The target is a helix-turn-helix domain-containing protein from Lactobacillales. Its site combines helical surface with loops that expose both backbone groups and hydrophobic side chains.

Target sequence: MNNNISFSLGACRKNAGLTLKEAAARLDISYQTLSKLENNSSDISMSLLKKMTVLYQVPTRYIFLGSKFELIRKIENRKLVTE

The starting design is a 63-residue helical minibinder: SEEERREFERASRRELARRVPDEGTARRVFNEIREQIAGAGGRFSLARKRALLDLLIDEALAA

Backbone model:
């Protein structure tokens, strides 16, 4: 398992070929709610996360949970595998 | 805190031993939850950490 791979929810959605409005409709939430979660997924309910894994076809283990600022910092610091 | 992290890890190992018969799968899921908690997930409430572990176990058992 490659421990260094994490995707934002937004990346998962775009890779699935869905617009914000299309994904929100399929998830039965507002697009404003989805946009907010894409900026910071730290408060996402586990039931909604499970629906997203099915919709986007990405398992939970590959999804970054947190603010996008935390993700940017993680990516900027990832030039070498230090394990 | 570091003690809270260690307590959650011990609880996670017990839950995995109870629910996941395959030791390789249990080890993999333990590493997954550790990584999530070590990153942004370290700030999660205990309830949220438990819910995340439950989801990871369910995903592993469904595979």
């Amino acid at each position: 398992m490659n421990n260094n791979i994490s995707f934002s929810l937004g990346a998962c959605r775009k890779n699935a070929g869905l617009t914000l409005k299309e994904a929100a409709a399929r998830l039965d939430i507002s697009y404003q709610t989805l946009s907010k979660l894409e900026n910071n997924s730290s408060d996402i309910s586990m039931s909604l996360l499970k629906k997203m894994t099915v919709l986007y076809q990405v398992p939970t283990r590959y999804i970054f949970l947190g603010s996008k600022f935390e993700l940017i910092r993680k990516i900027e610091n990832r030039k070498l595998v230090t394990e | 805190s570091e003690e809270e992290r260690r307590e959650f890890e011990r609880a996670s190992r017990r839950e995995l031993a109870r629910r996941v018969p395959d030791e390789g799968t249990a080890r993999r899921v333990f590493n997954e939850i550790r990584e999530q908690i070590a990153g942004a997930g370290g700030r999660f409430s205990l309830a949220r950490k438990r819910a995340l572990l439950d989801l990871l176990i369910d995903e592993a058992l469904a595979a």

All structures and binding effects described here are computed, not measured. The binder meets the site with its second and third helices and the loop between them. Each mutant is made from, and compared with, the working design, meaning the best so far, and its changes are dropped unless stated otherwise.

Ala51Gly removes a methyl group in the binder's third helix that rests against target Met46. The calculation is indifferent, and the working design keeps alanine. Glycine only grazes the methionine, while binder Arg48 gains a hydrogen bond to the backbone of target Asp43. The methyl appears dispensable.

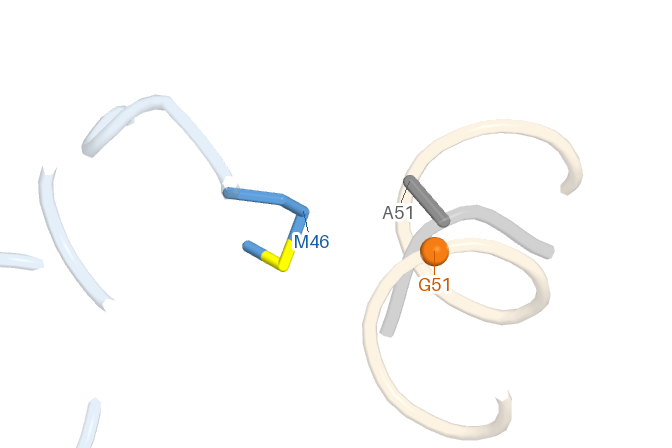
Ala51Gly beside target Met46, with the old side chain gray, the new one orange and target residues blue. Here and below, any dashes link polar atoms that lie close in one sampled model; the text counts only contacts that most of the models share.

Leu56Asp puts a carboxylate in place of a third-helix leucine lying against target Thr60 and Arg61. The modelled interface deteriorates sharply, and the binder can no longer be placed reliably. Despite the nearby arginine, a short, charged side chain is probably a poor substitute for leucine's nonpolar packing.

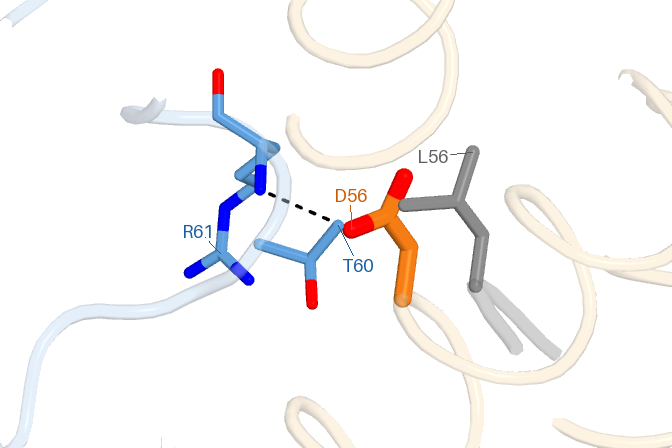
Leu56Asp with target Thr60 and Arg61.

Ala40Tyr/Phe44Leu changes a second-helix alanine that skims target Phe64, Leu65, Gly66 and Glu70, and a loop phenylalanine that sits against target Ser42 and Leu65. The calculation disfavors the pair. Tyrosine takes over both of the phenylalanine's partners, while leucine just reaches target Ser42. The relocated ring may fit less well, but the two effects cannot be separated.

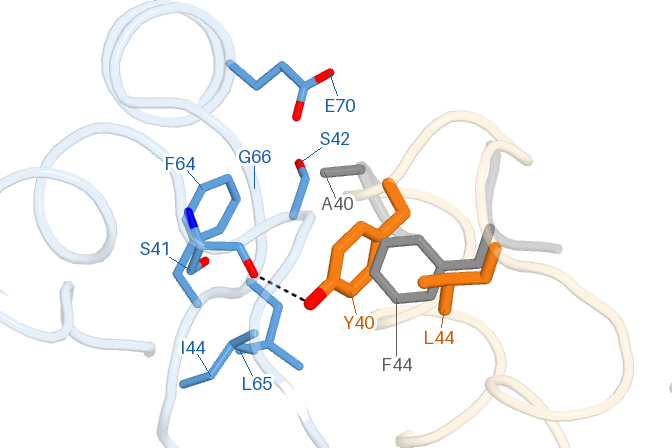
Ala40Tyr/Phe44Leu among target residues including Ser42, Phe64, Leu65 and Glu70.

In Glu35Ile/Arg48Glu/Leu56Tyr, the original second-helix glutamate has no lasting target contact. The third-helix arginine hydrogen-bonds to the backbone of target Ser42 and Ile44 and leans on Asp43, and the leucine meets target Thr60 and Arg61. This mutant is strongly disfavored, with no dependable binding arrangement. Glutamate at position 48 cannot donate hydrogen bonds and may repel target Asp43, though the other changes could contribute.

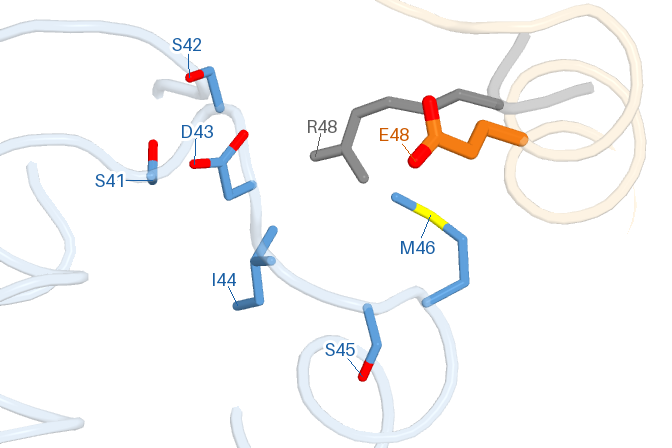
Arg48Glu beside target residues Ser41 through Met46.

Gln36Asp/Ala40Val/Glu59Asp alters the lightly touching alanine and two hydrogen-bonding residues. Second-helix Gln36 bonds to the backbone of target Ile63, and third-helix Glu59 to both backbone and side chain of target Thr60. The modelled interface deteriorates greatly, leaving the binder's position uncertain. The shorter aspartates may fail to reach, although no single change can be blamed.

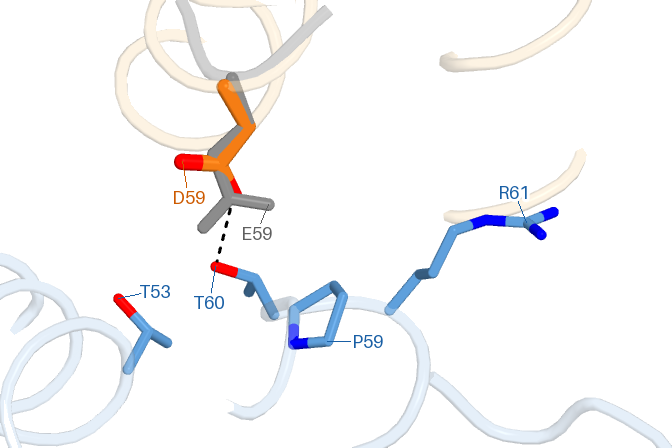
Glu59Asp with target Thr53, Pro59, Thr60 and Arg61.

Gln36Met/Arg43Lys/Ala51Gly replaces the glutamine bonded to target Ile63, a loop arginine without a steady partner, and the alanine against target Met46. The modelled interface improves, and all three changes enter the working design. Methionine trades the hydrogen bond for packing against target Thr60 and Leu65, while lysine brushes target Glu70 and glycine brushes target Met46. A flexible nonpolar chain on this partly hydrophobic patch plausibly explains the gain, but it is not tested alone.

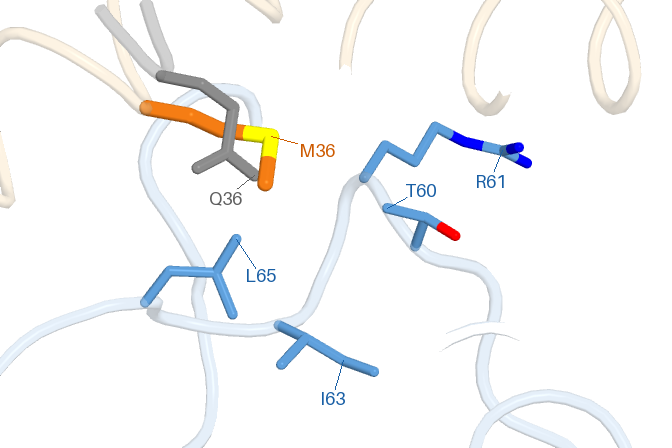
Gln36Met with target Thr60, Arg61, Ile63 and Leu65.

Ala40Lys/Leu55Trp enlarges both the alanine near target Leu65 and Glu70 and a third-helix leucine nestled against target Met46 and Lys50. The calculation heavily disfavors it and finds no convincing placement. Tryptophan may be too bulky for the leucine's space, though the lysine could also interfere.

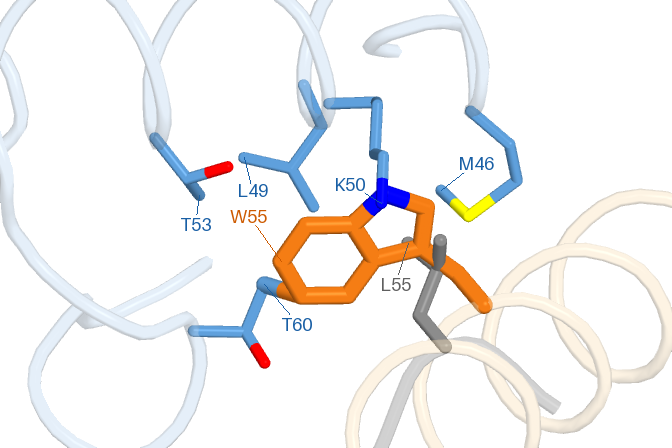
Leu55Trp with target Met46, Leu49, Lys50, Thr53 and Thr60.

Gly51Ile adds a branched side chain where glycine hardly reaches target Met46. A large deterioration of the modelled interface follows. Yet isoleucine does pack against the methionine, and binder Glu59 gains a salt bridge to target Arg61. These contacts do not explain the result, a reminder that added contacts need not make a better design.

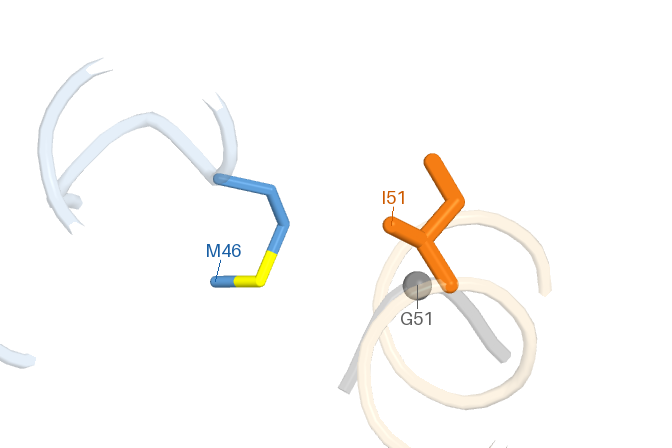
Gly51Ile beside target Met46.

Ala40Leu extends the alanine that skims target Phe64, Leu65, Gly66 and Glu70. The modelled interface fares about the same, so alanine stays. Leucine settles against target Leu65, and binder Arg48 gains a salt bridge to target Asp43. There seems to be room here, but little reward for filling it.

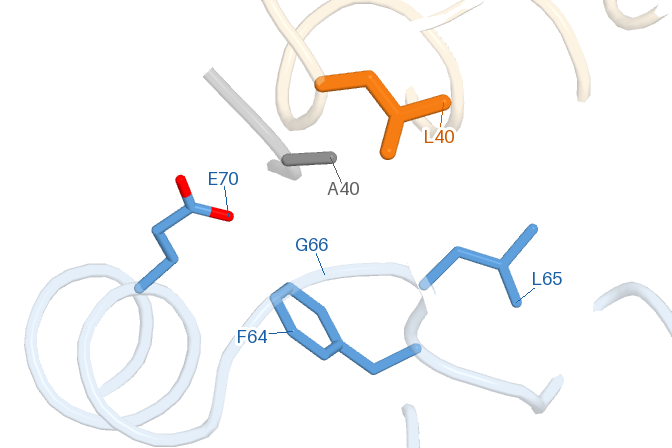
Ala40Leu with target Phe64, Leu65, Gly66 and Glu70.

Glu59Thr shortens the glutamate that now lies against target Pro59 and Thr60 while hydrogen-bonding to the latter's backbone and side chain. It is strongly disfavored by the calculation, and no reliable complex emerges. Threonine can form hydrogen bonds, but probably cannot span the same distance.

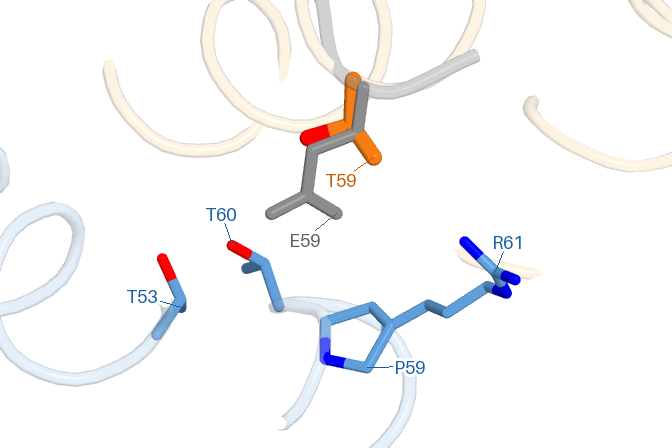
Glu59Thr overlaid on the working design's pose, with target Thr53, Pro59, Thr60 and Arg61.

Glu59Ile offers a hydrophobic side chain in place of that same partner of target Pro59 and Thr60. The modelled interface deteriorates severely, with no trustworthy placement. Isoleucine's side chain cannot hydrogen-bond, and nonpolar surface apparently does not compensate.

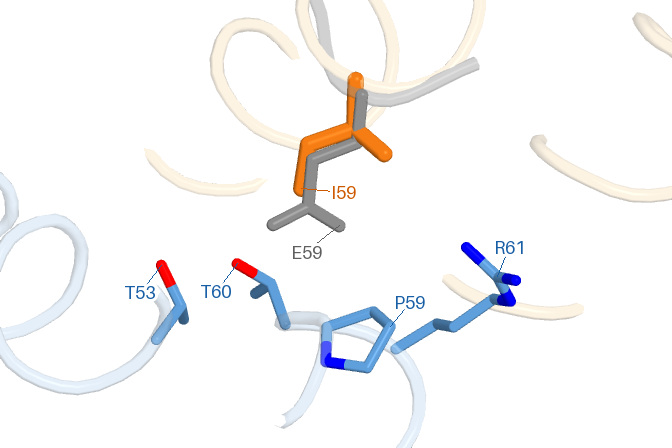
Glu59Ile superimposed on the working design's pose, near target Pro59 and Thr60.

Lys43Phe/Glu59Gln changes the loop lysine that brushes target Glu70 and the glutamate bonded to target Thr60. The calculation disfavors this by a wide margin and leaves the binding geometry unresolved. Glutamine retains glutamate's length, which suggests that the carboxylate itself matters, although the accompanying phenylalanine clouds that inference.

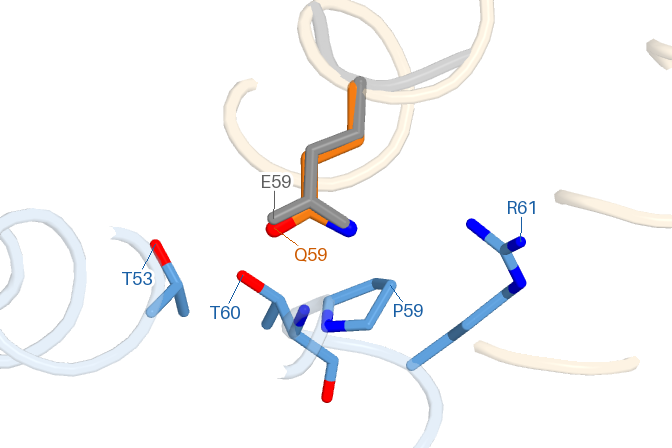
Glu59Gln laid onto the working design's pose, beside target Pro59, Thr60 and Arg61.

Arg48Gln replaces an arginine that now hydrogen-bonds to the backbone of target Ser41, Ser42 and Ile44 and rests on Asp43, Ile44 and Met46. The calculation favors this mutant, which becomes the working design. Glutamine keeps the bonds to target Ser42 and Ile44 and the contact with Met46, while binder Leu52 loses its packing against target Leu65. A compact amide, able to donate and accept hydrogen bonds, may suit this exposed backbone, though the contacts alone do not account for the gain.

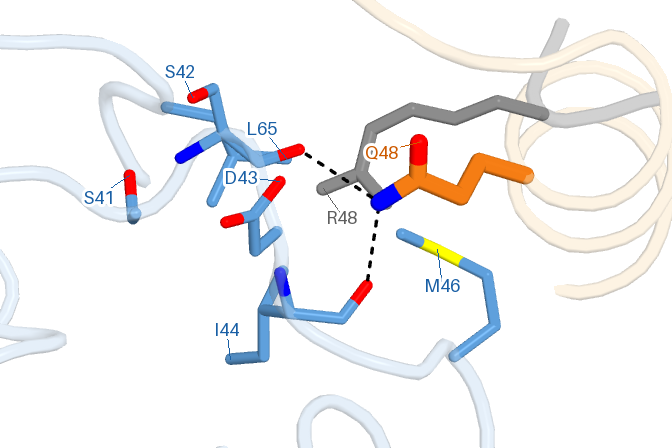
Arg48Gln with target Ser41 through Ile44, Met46 and Leu65.

Ala40Ser/Glu59His alters the alanine lightly touching target Leu65, Gly66 and Glu70, together with the glutamate at target Thr60. The modelled interface deteriorates drastically, and the binder has no well-defined position. Histidine probably cannot reproduce the carboxylate's bonding geometry, while serine's share is unknown.

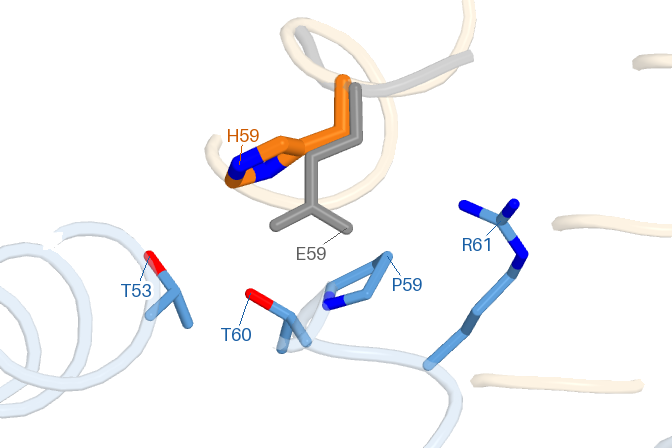
Glu59His overlaid on the working design's pose, near target Thr53, Pro59 and Thr60.

Glu59Asn substitutes a short amide for the carboxylate bonded to target Thr60. This is heavily disfavored, and the calculation yields no credible arrangement. Losing both reach and charge is the likely cause.

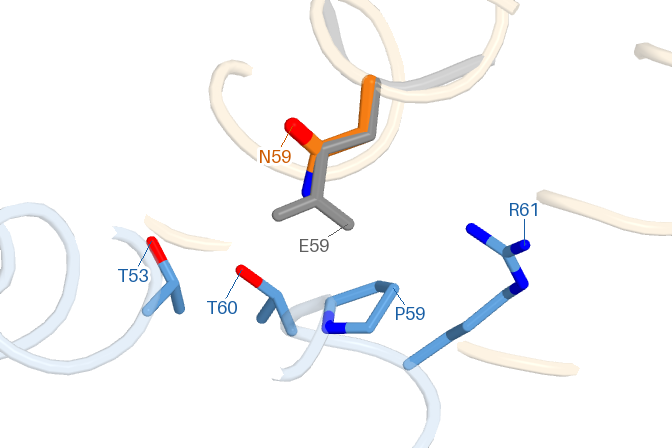
Glu59Asn superimposed on the working design's pose, with target Pro59, Thr60 and Arg61.

Arg28Ser/Glu32Thr/Phe44Gln changes two second-helix residues near target Arg61: an arginine that brings like charge close to it, and a glutamate that lies against it. It also replaces the loop phenylalanine on target Ser42 and Leu65. The calculation strongly disfavors the combination and cannot place the binder securely. Any relief of repulsion may be outweighed by lost packing at the other two positions.

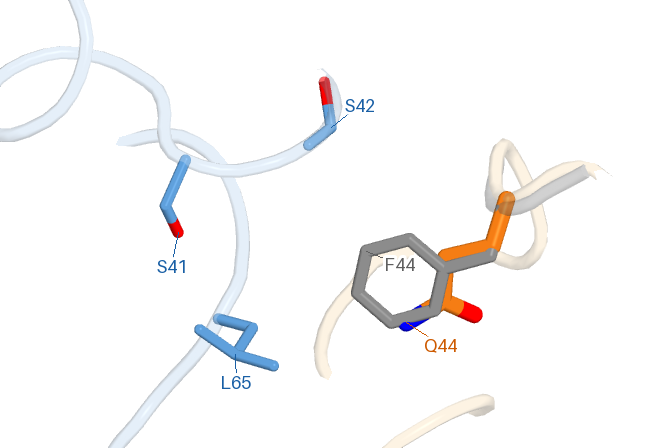
Phe44Gln laid onto the working design's pose, with target Ser41, Ser42 and Leu65.

Glu32Ala/Gly39Ala trims the glutamate against target Arg61 and adds a methyl to a second-helix glycine that grazes target Phe64, Leu65 and Glu70. The modelled interface deteriorates greatly, and its geometry becomes uncertain. Lost contact with the arginine, crowding at binder position 39, or both could be responsible.

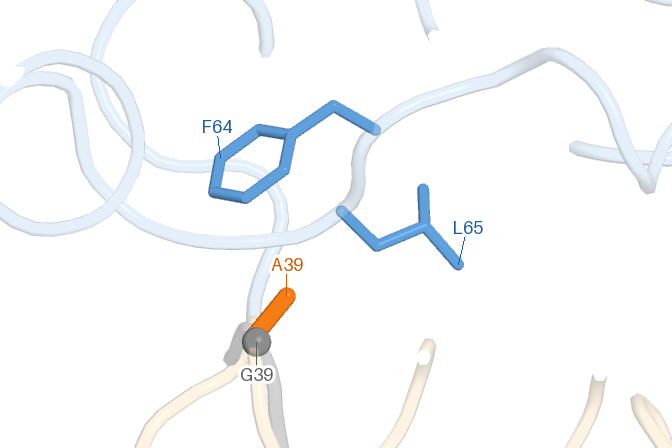
Gly39Ala overlaid on the working design's pose, beside target Phe64 and Leu65.

Glu7Arg/Phe44Leu reverses a first-helix charge that has no steady target contact and shrinks the phenylalanine on target Ser42 and Leu65. The modelled interface improves, and the working design takes both changes. Arginine likewise finds no steady partner, leucine packs against target Ser42, and binder Leu52 regains target Leu65. The smaller loop residue may let the third helix settle better. However, Phe44Leu was disfavored alongside Ala40Tyr in an earlier background, and an indirect effect of the charge reversal remains possible.

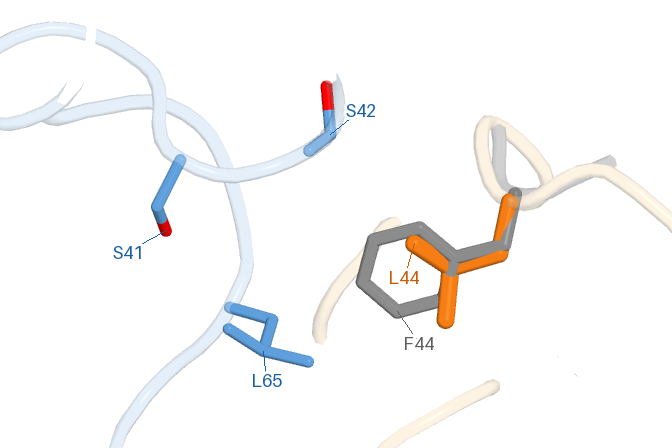
Phe44Leu with target Ser41, Ser42 and Leu65.

Gln48Met/Glu59Leu puts nonpolar side chains in place of the glutamine bonded to target Ser42 and Ile44 and the glutamate bonded to target Thr60. It is strongly disfavored by the calculation, with no reliable binding mode. Removing hydrogen bonds from both parts of the site is the probable reason.

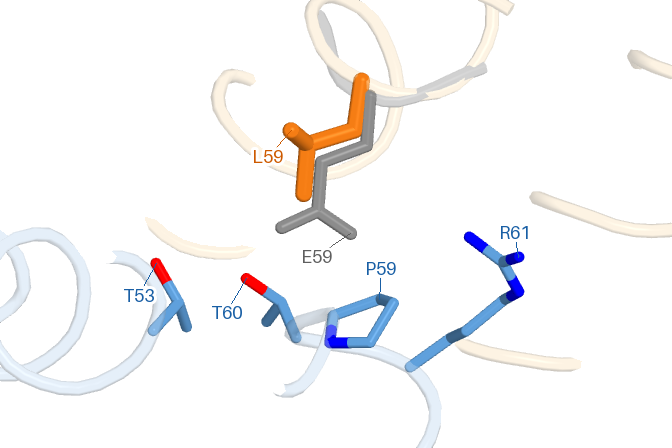
Glu59Leu superimposed on the working design's pose, with target Thr53, Pro59, Thr60 and Arg61.

The best design overall carries Glu7Arg/Gln36Met/Arg43Lys/Phe44Leu/Arg48Gln/Ala51Gly. The calculation greatly favors it over the start and predicts its interface with confidence.

Final sequence: SEEERRRFERASRRELARRVPDEGTARRVFNEIREMIAGAGGKLSLAQKRGLLDLLIDEALAA

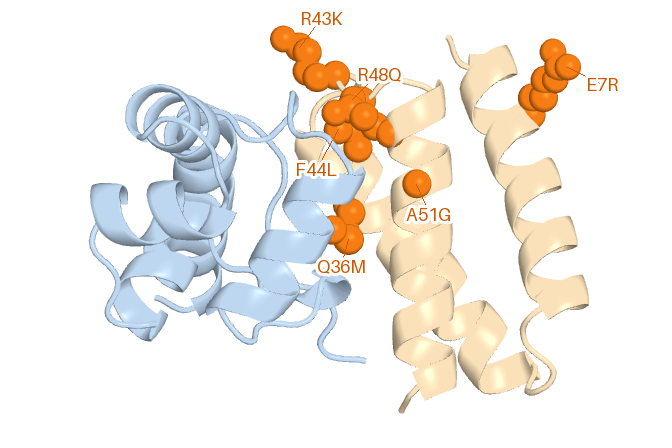
The final complex, with the target pale blue, the binder pale orange and side chains that differ from the start as orange spheres.

Against this target, the predictions favor hydrophobic packing between two polar anchors. One anchor is binder Glu59, whose long side chain brings a carboxylate to the backbone and hydroxyl of target Thr60. Every replacement tried is strongly disfavored, with threonine, isoleucine and asparagine each tested alone. The other is position 48, which hydrogen-bonds to the backbone of target Ser42 and Ile44, and where glutamine is preferred to arginine.

Between them, binder Met36, Leu52, Leu55 and Leu56 cover target Met46, Leu49, Lys50, Thr60, Arg61 and Leu65. At the edges, binder Glu32 meets target Arg61 and binder Leu44 meets target Ser42. The predictions favor glycine or alanine at binder position 51 and accept alanine or leucine at 40. They argue against aspartate at 56, isoleucine at 51 and giving up Glu59. Less certainly, since the evidence comes from combined changes, they also discourage large aromatics at 55 or 56 and acidic or nonpolar residues at 48.